Immunity protein 8, from Gammaproteobacteria, was the target of this minibinder design. Its sequence, which may cover only one domain of the protein, was: MNIELLGISSDQLEPSDSGYPEDFENFDVLIELDLCFENHQADSVFFEFYVASPNAVSCRPINCFSPPTLVIEEFDWNVIKNRVAKLLVHANGSNSWTDVATKLSGQIRPVNLSCFPW

The site spanned several strands and the loops around them. The binder, a helical protein of 85 residues, met it with helices 1, 3 and 4 and started from this sequence: GLNLTDEHREIFKSAYEQYKDVLTEEQREFVESVINMGDDDEYDEKEMNYLLSQAKSPEQREFLEQFRLYVIKIKRQQELAERQQ

Computed backbone of the complex, before any changes:
Amino acid sequence: MNIELLGISSDQLEPSDSGYPEDFENFDVLIELDLCFENHQADSVFFEFYVASPNAVSCRPINCFSPPTLVIEEFDWNVIKNRVAKLLVHANGSNSWTDVATKLSGQIRPVNLSCFPW
Amino acid sequence: GLNLTDEHREIFKSAYEQYKDVLTEEQREFVESVINMGDDDEYDEKEMNYLLSQAKSPEQREFLEQFRLYVIKIKRQQELAERQQ
């Protein structure tokens, strides 16, 4: 089944789906992806990853595991969306969200929604 | 506004009851206001994001982040249903 992107946003930006960080050359922003299988839009699952500038990554705490991160020099929604679109193509043909998460491991990760039903 | 069905409200209440003791008073008031939101009320995304930024424990962050995302899911489901009419 093909993967569709229903939405992309960050709680650190205003507006959350189109805003920019105050410093577009120094940022470390958590991005949420709302994904579904084609024609199954009611059964969407959220994935997440960070978009960060090189200097922001270098300032992250040491002795910590790094989360999935896209490193770009300037914050640019077009670059981010293009990289996401290319990434999701690699998960096409999956039959489960576990399969999607395995194929995209290291680049994005599922958000845990254990508090609420799917 | 956010047009919650009775089913949505029961889902929110059930999750809230499991987590309310780890939330602050301000966080509880906001979550309750959303659960009880009427058709004329507007969902305050800026307040949600503010409260999430102020979370002090992993449990507070976990619940509030998931609550926020579940609201987004409901809004998208409502938009899809309207387009199919």

The target's strands offered hydrophobic Leu6, Leu30 and Phe46 alongside acidic Glu32, Asp34 and Glu48. One loop carried Asp11 and Glu14, and another, near the C-terminus, included Val111 through Pro117.

Each step applied mutations to the best design so far, called the reference, which at first was the starting design. All structures and effects on binding were computed, not measured.

The first step paired K46N in helix 3 with Q66T in helix 4. Binder Lys46 had rested on target Glu14, while Gln66 had packed into the target's C-terminal loop and hydrogen-bonded to the backbone of Asn112, Ser114 and Cys115. Predicted affinity was far lower, and the binder could not be placed reliably. Threonine may have been too short to reach that backbone, although the loss could not be assigned to either mutation alone.

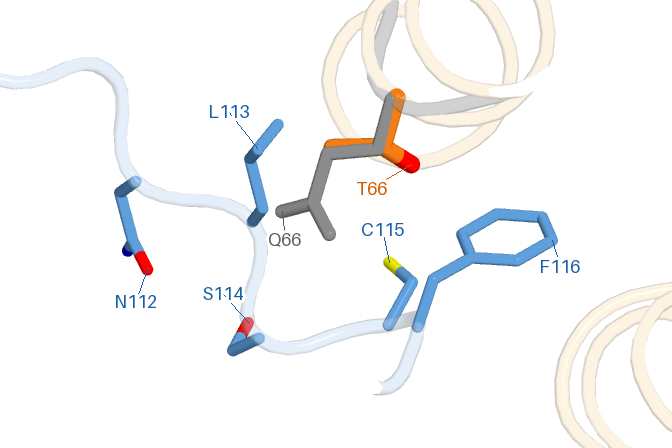
Q66T is shown beside target Asn112 through Phe116, with the old side chain in gray, the new one in orange and target residues in blue. Here and below, any dashes link polar atoms that lie close in one sampled model; the text follows the consensus of the predictions, so the two can differ.

Next came E65L and L69V, both in helix 4. Binder Glu65 had sat close to the like charges of target Glu32 and Glu48, and Leu69 had contacted target Glu32, Phe46, Val111 and Leu113. The pair gave much lower predicted affinity and no dependable binding geometry. Any relief of charge repulsion was perhaps outweighed by the shorter valine leaving a gap between the target's strands and loop.

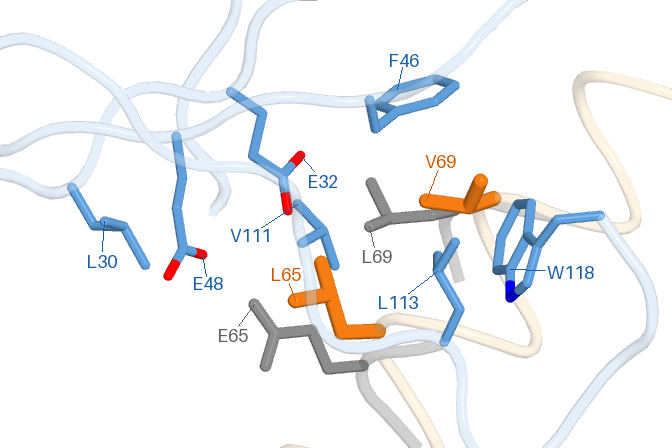
L69V and E65L appear with target residues including Glu32, Phe46, Glu48 and Leu113.

Y19R and R76G altered two different binder helices. In helix 1, Tyr19 had touched target Cys115; in helix 4, Arg76 had lain against target Leu6 and formed a salt bridge with Asp34. Predicted affinity came out lower than the reference's. The binder adopted a different pose, in which Arg19 had no lasting partner and Gly76 only grazed target Ser58. Losing the salt bridge, the aromatic contact or both probably loosened the original arrangement.

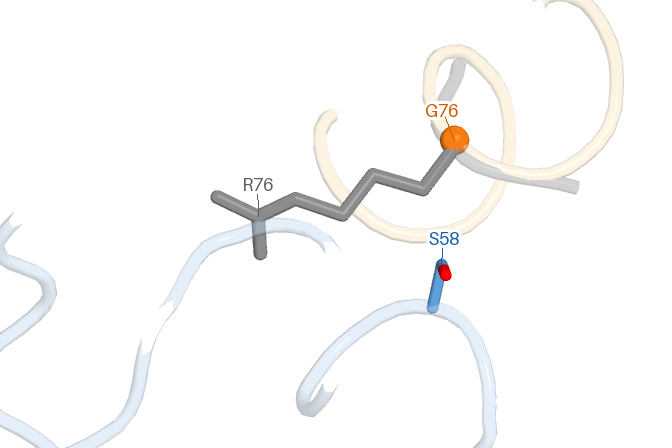
R76G is drawn near target Ser58, with the old binder superimposed on the new pose.

Another step combined E45D, at a helix 3 residue that had hydrogen-bonded to target Ser16, with R76E, at the partner of target Asp34. This variant had far lower predicted affinity, and its position on the target was uncertain. The charge reversal likely turned attraction to Asp34 into repulsion, and the shorter aspartate may have fallen short of Ser16.

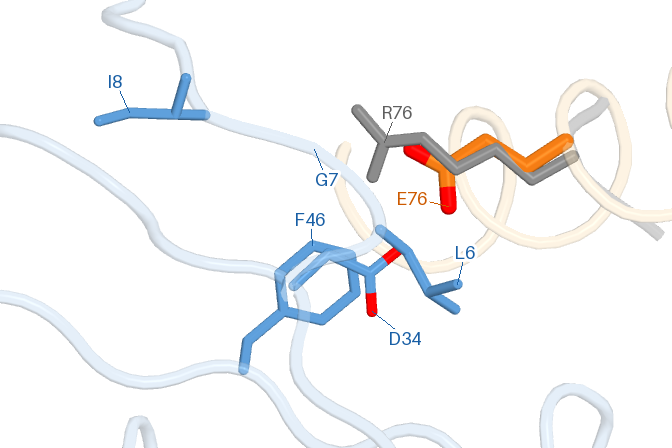
R76E, overlaid on the reference pose, is shown with target Leu6, Asp34 and their neighbors.

A15K in helix 1 and Y70W in helix 4 replaced two binder residues that had both lain against target Phe116. Predicted affinity dropped far below that of the reference, and no clear binding mode emerged. Both replacements were larger, so the space around the phenylalanine may have become overfilled, with lysine also bringing a charge to a nonpolar contact.

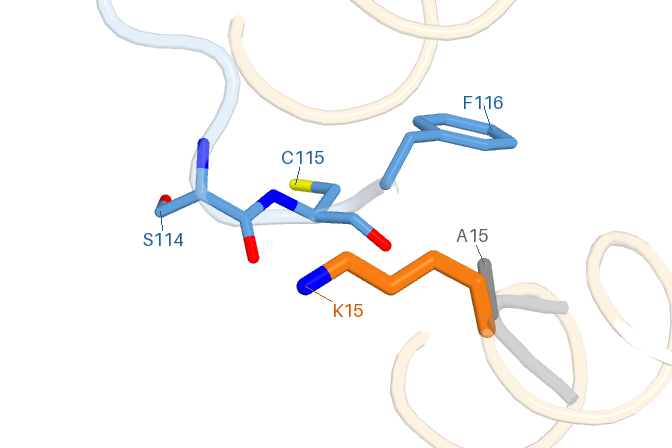
A15K is superimposed on the reference pose beside target Ser114, Cys115 and Phe116.

A15I was then tried with R76S. Binder Ala15 had set its methyl group against target Phe116, and Arg76 had engaged target Leu6 and Asp34. Affinity was predicted to be much lower, with no convincing complex. Isoleucine may have crowded the phenylalanine ring, while serine had neither the reach nor the charge of arginine.

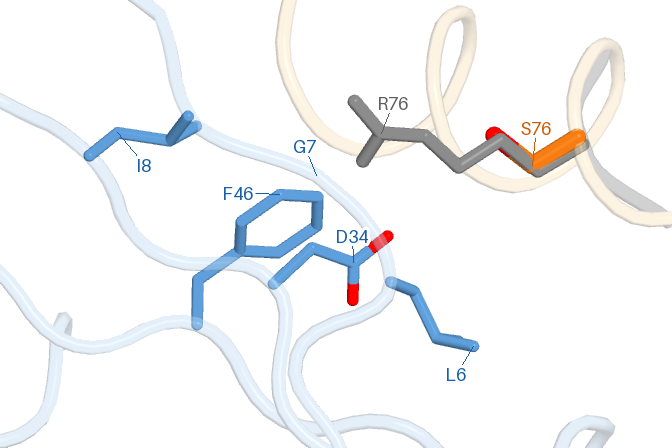
R76S is placed on the reference pose near target residues including Leu6, Asp34 and Phe46.

F67E and R68D put two acids side by side in helix 4. Binder Phe67 had contacted target Phe116, and Arg68 had touched target Asp11 while forming a salt bridge with Glu32. The result was far lower predicted affinity and an unresolved placement. A charge in place of an aromatic ring probably suited Phe116 poorly, and an aspartate would be expected to repel both of arginine's acidic partners.

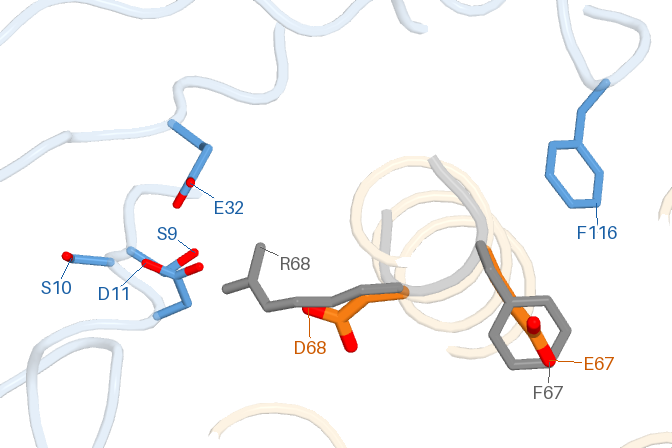
R68D and F67E are overlaid on the reference pose with target residues including Asp11, Glu32 and Phe116.

L52I and S53N changed neighbors in helix 3. Binder Leu52 had rested on target Asp11, whereas Ser53 had no consistent contact with the target. Predicted affinity was higher, and this design became the reference, carrying both mutations forward. Ile52 kept the contact with target Asp11, and Asn53 hydrogen-bonded to that residue's backbone. Elsewhere, binder Arg68 gained a hydrogen bond to target Ser9, and Arg76 lost its packing against target Asp34 but kept the salt bridge. The longer reach of asparagine plausibly helped secure the loop, though neither mutation was tested alone.

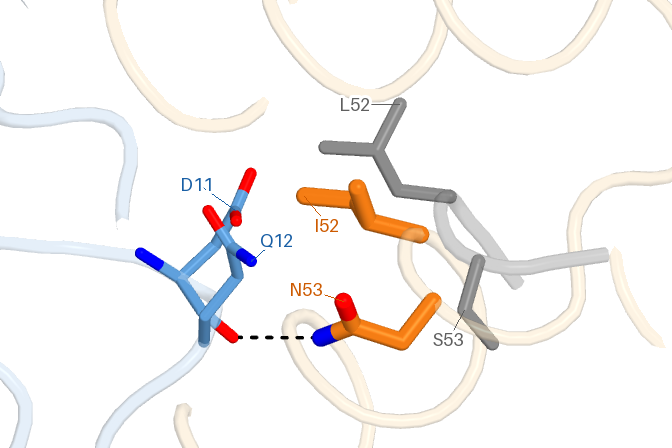
L52I and S53N are shown next to target Asp11 and Gln12.

Q66F and I72Q followed in helix 4. Binder Gln66 still hydrogen-bonded to the backbone of the target's C-terminal loop, and Ile72 lay against target Phe46. Against the new reference, predicted affinity was much lower, and the complex could not be modelled with confidence. Phenylalanine's side chain could offer no such hydrogen bonds, and polar glutamine was probably a poorer partner for Phe46.

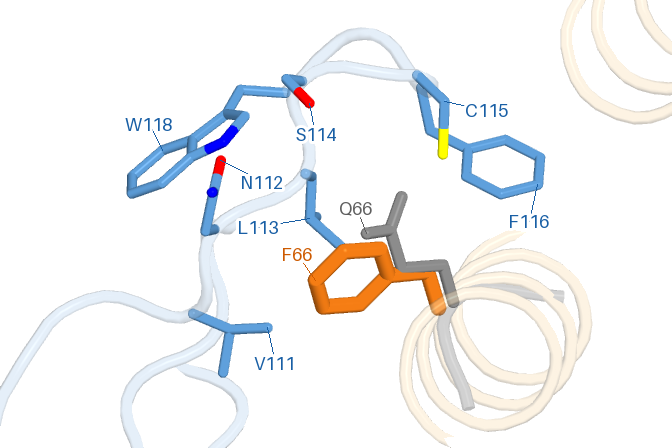
Q66F appears with target Val111 through Phe116 and Trp118.

The next step joined F63Y to R76V. In helix 4, binder Phe63 had contacted target Cys115 and Phe116, while Arg76 had hydrogen-bonded to the backbone of target Leu6 and paired with Asp34. Predicted affinity was far lower. The binder shifted to another pose, where Tyr63 had no stable partner and Val76 lay against target Pro54, Asn55 and Ser58. Valine could not replace arginine's polar interactions, and the added hydroxyl may have fitted badly against the C-terminal loop.

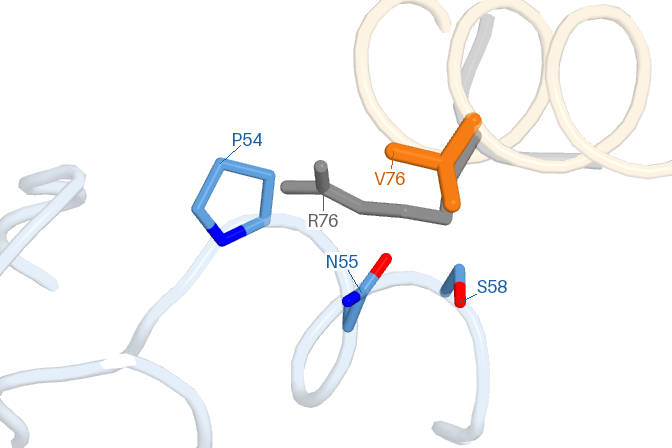
R76V is shown with target Pro54, Asn55 and Ser58, with the old binder superimposed on the new pose.

Q66F was also paired with Y70F. In the reference, binder Gln66 held the target's loop backbone and Tyr70 touched target Phe116 and Trp118. Much lower predicted affinity resulted, without a trustworthy pose. Similar outcomes for both Q66F variants cast suspicion on the lost hydrogen bonds or the bulk of the ring, but a cost from removing the tyrosine hydroxyl could not be excluded.

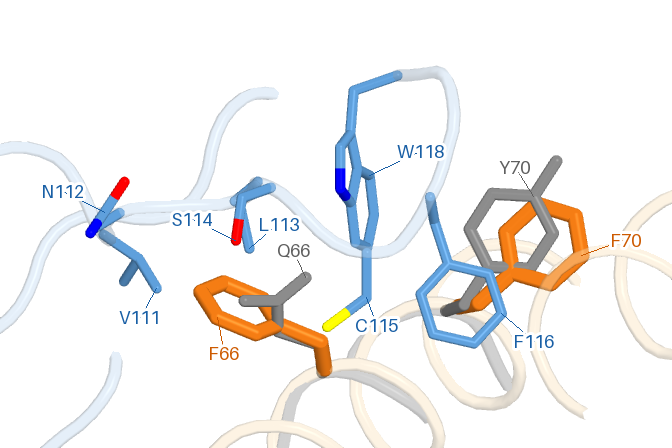
Q66F and Y70F are laid over the reference pose beside target Val111 through Phe116 and Trp118.

K46L and F63I introduced two aliphatic side chains. Binder Lys46 had formed a salt bridge with target Glu14 in the reference, and Phe63 had sat against target Cys115 and Phe116. The variant's predicted affinity was lower. Leu46 still touched target Glu14 without the charge pairing, and Ile63 only brushed target Cys115. Binder Ile11 gained contact with target Phe116 and Arg61 a salt bridge with target Asp11, but Ile52 left Asp11 and Glu65 approached the like charge of target Glu32. The new contacts apparently did not make up for the losses.

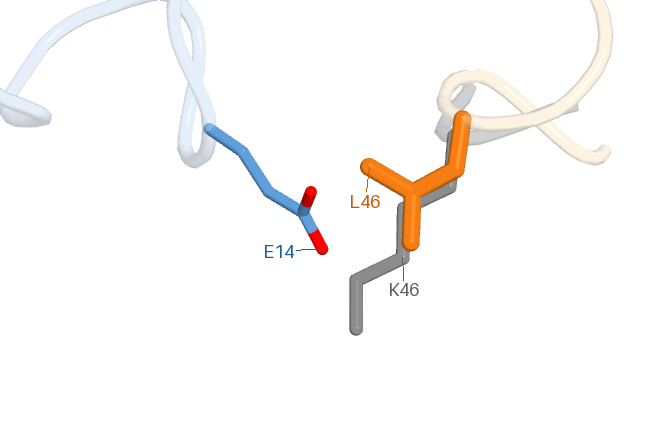
K46L is drawn beside target Glu14.

F67L came with L69Y, both in helix 4. Binder Phe67 had leaned on target Phe116, and Leu69 had fitted among target Glu32, Phe46 and Val111. Predicted affinity fell far below the reference's, leaving the binding geometry uncertain. Tyrosine may have been too large where valine had earlier been too small, and leucine may have covered Phe116 less well than a ring.

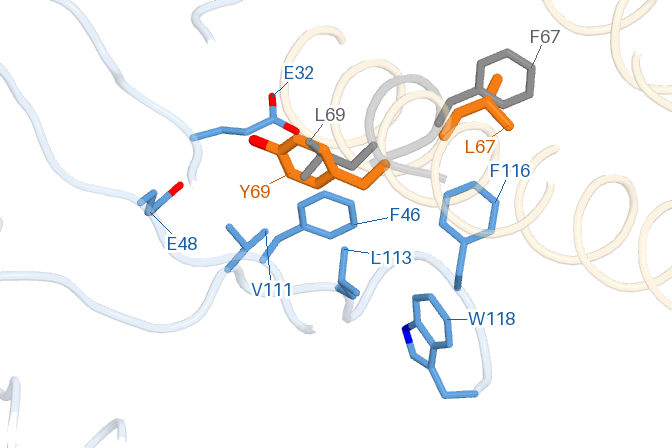
L69Y and F67L appear with target residues including Glu32, Phe46, Val111 and Phe116.

F63G and L80N lay toward opposite ends of helix 4. Binder Phe63 had packed against target Cys115 and Phe116, and Leu80 against target Gln41. This step gave far lower predicted affinity. Gly63 made no lasting contact and Asn80 scarcely reached target Gln41. Binder Ile52 also lost target Asp11, and Gln66 lost its hydrogen bond to target Asn112. Removing packing at both ends, along with glycine's tendency to destabilize helices, probably loosened the wider interface.

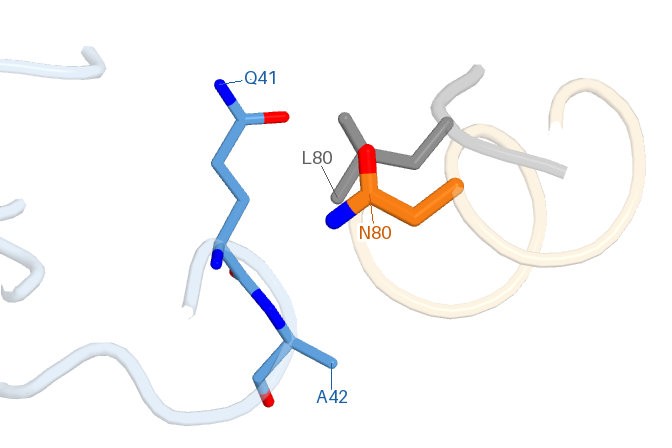
L80N is shown near target Gln41 and Ala42.

A15E and I72H changed the binder's contacts with two target phenylalanines, Ala15 having touched Phe116 and Ile72 having touched Phe46. Affinity was predicted to be much lower, and the binder found no well-defined position. Glutamate, like lysine and isoleucine before it, may have been too large for position 15, while histidine, like glutamine, may have been too polar for position 72.

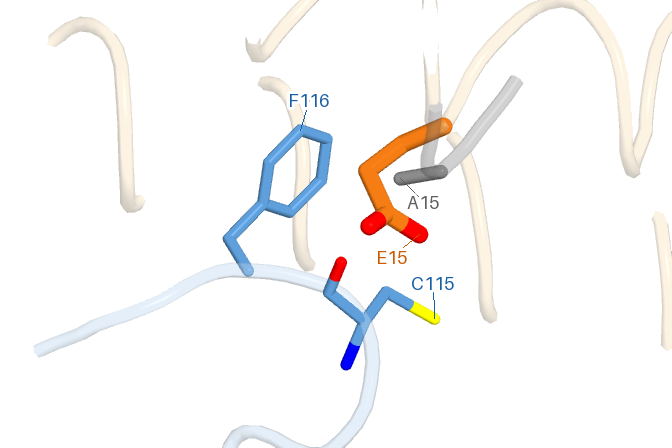
A15E is drawn with target Cys115 and Phe116.

E65R and Q66H altered adjacent residues in helix 4. In the reference, binder Glu65 sat near the like charge of target Asp11, and Gln66 hydrogen-bonded to the backbone of target Asn112, Ser114 and Cys115. Predicted affinity was higher, and both mutations were kept in the new reference. Arg65 lay against target Leu30 and Glu32 and formed salt bridges with Glu32 and Glu48. His66 retained the packing on target Leu113, Cys115 and Phe116 but hydrogen-bonded only to Asn112. Binder Leu69 regained target Leu113, while Lys73 lost contact with target Trp118. Turning repulsion into attraction was a likely source of the gain, with histidine preserving a loop contact that threonine and phenylalanine perhaps could not, but the two effects were not separated.

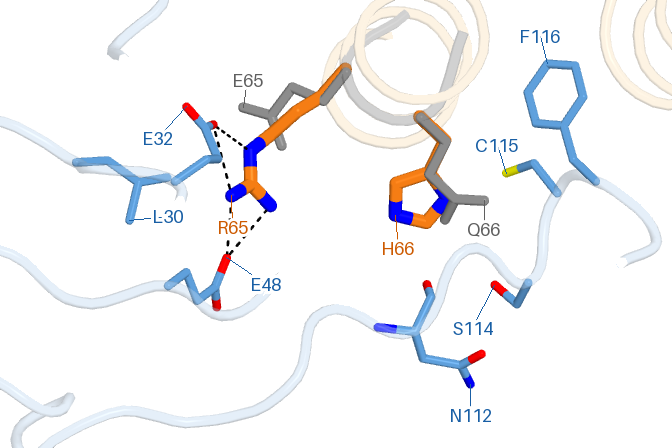
Q66H and E65R are shown with target residues including Leu30, Glu32, Glu48, Asn112 and Phe116.

That design was the best overall, with predicted affinity far higher than at the start and a confidently modelled interface. It carried L52I, S53N, E65R and Q66H, giving this sequence: GLNLTDEHREIFKSAYEQYKDVLTEEQREFVESVINMGDDDEYDEKEMNYLINQAKSPEQREFLRHFRLYVIKIKRQQELAERQQ

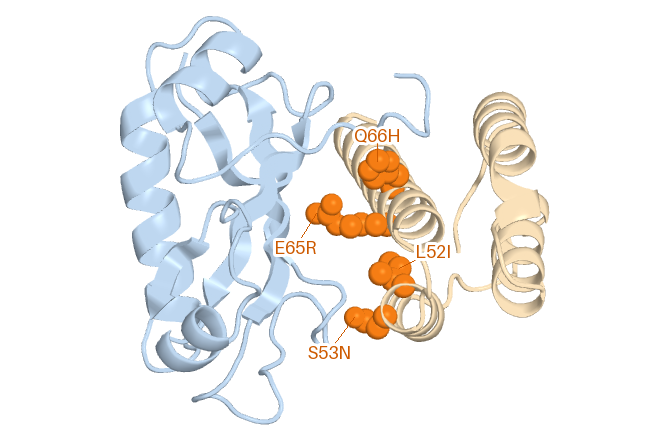
The final complex is shown with the target in pale blue, the binder in pale orange and the side chains that differ from the start as orange spheres.

The predictions favored a binder that met this target's acids with positive charge: Arg65 against target Glu32 and Glu48, Arg68 against Glu32, Arg76 against Asp34, and Lys46 against Glu14. They also favored a close nonpolar fit around target Phe116, supplied by binder Phe12, Phe63, Phe67, Tyr70 and the small Ala15, with aliphatic Leu69 and Ile72 covering target Phe46. Polar side chains able to reach the target's backbone completed the interface, including binder Asn53 at target Asp11, Lys73 at target Ser44, and histidine or glutamine at position 66 beside the C-terminal loop.

Because mutations came in pairs, the preference at any single position remained an inference. With that limit, the predictions argued against acids at binder positions 68 and 76, any loss of Arg76, larger residues at 15, and polar residues at 72. They likewise disfavored replacing Phe63 or Phe67, shrinking or enlarging Leu69, and putting threonine or phenylalanine at 66.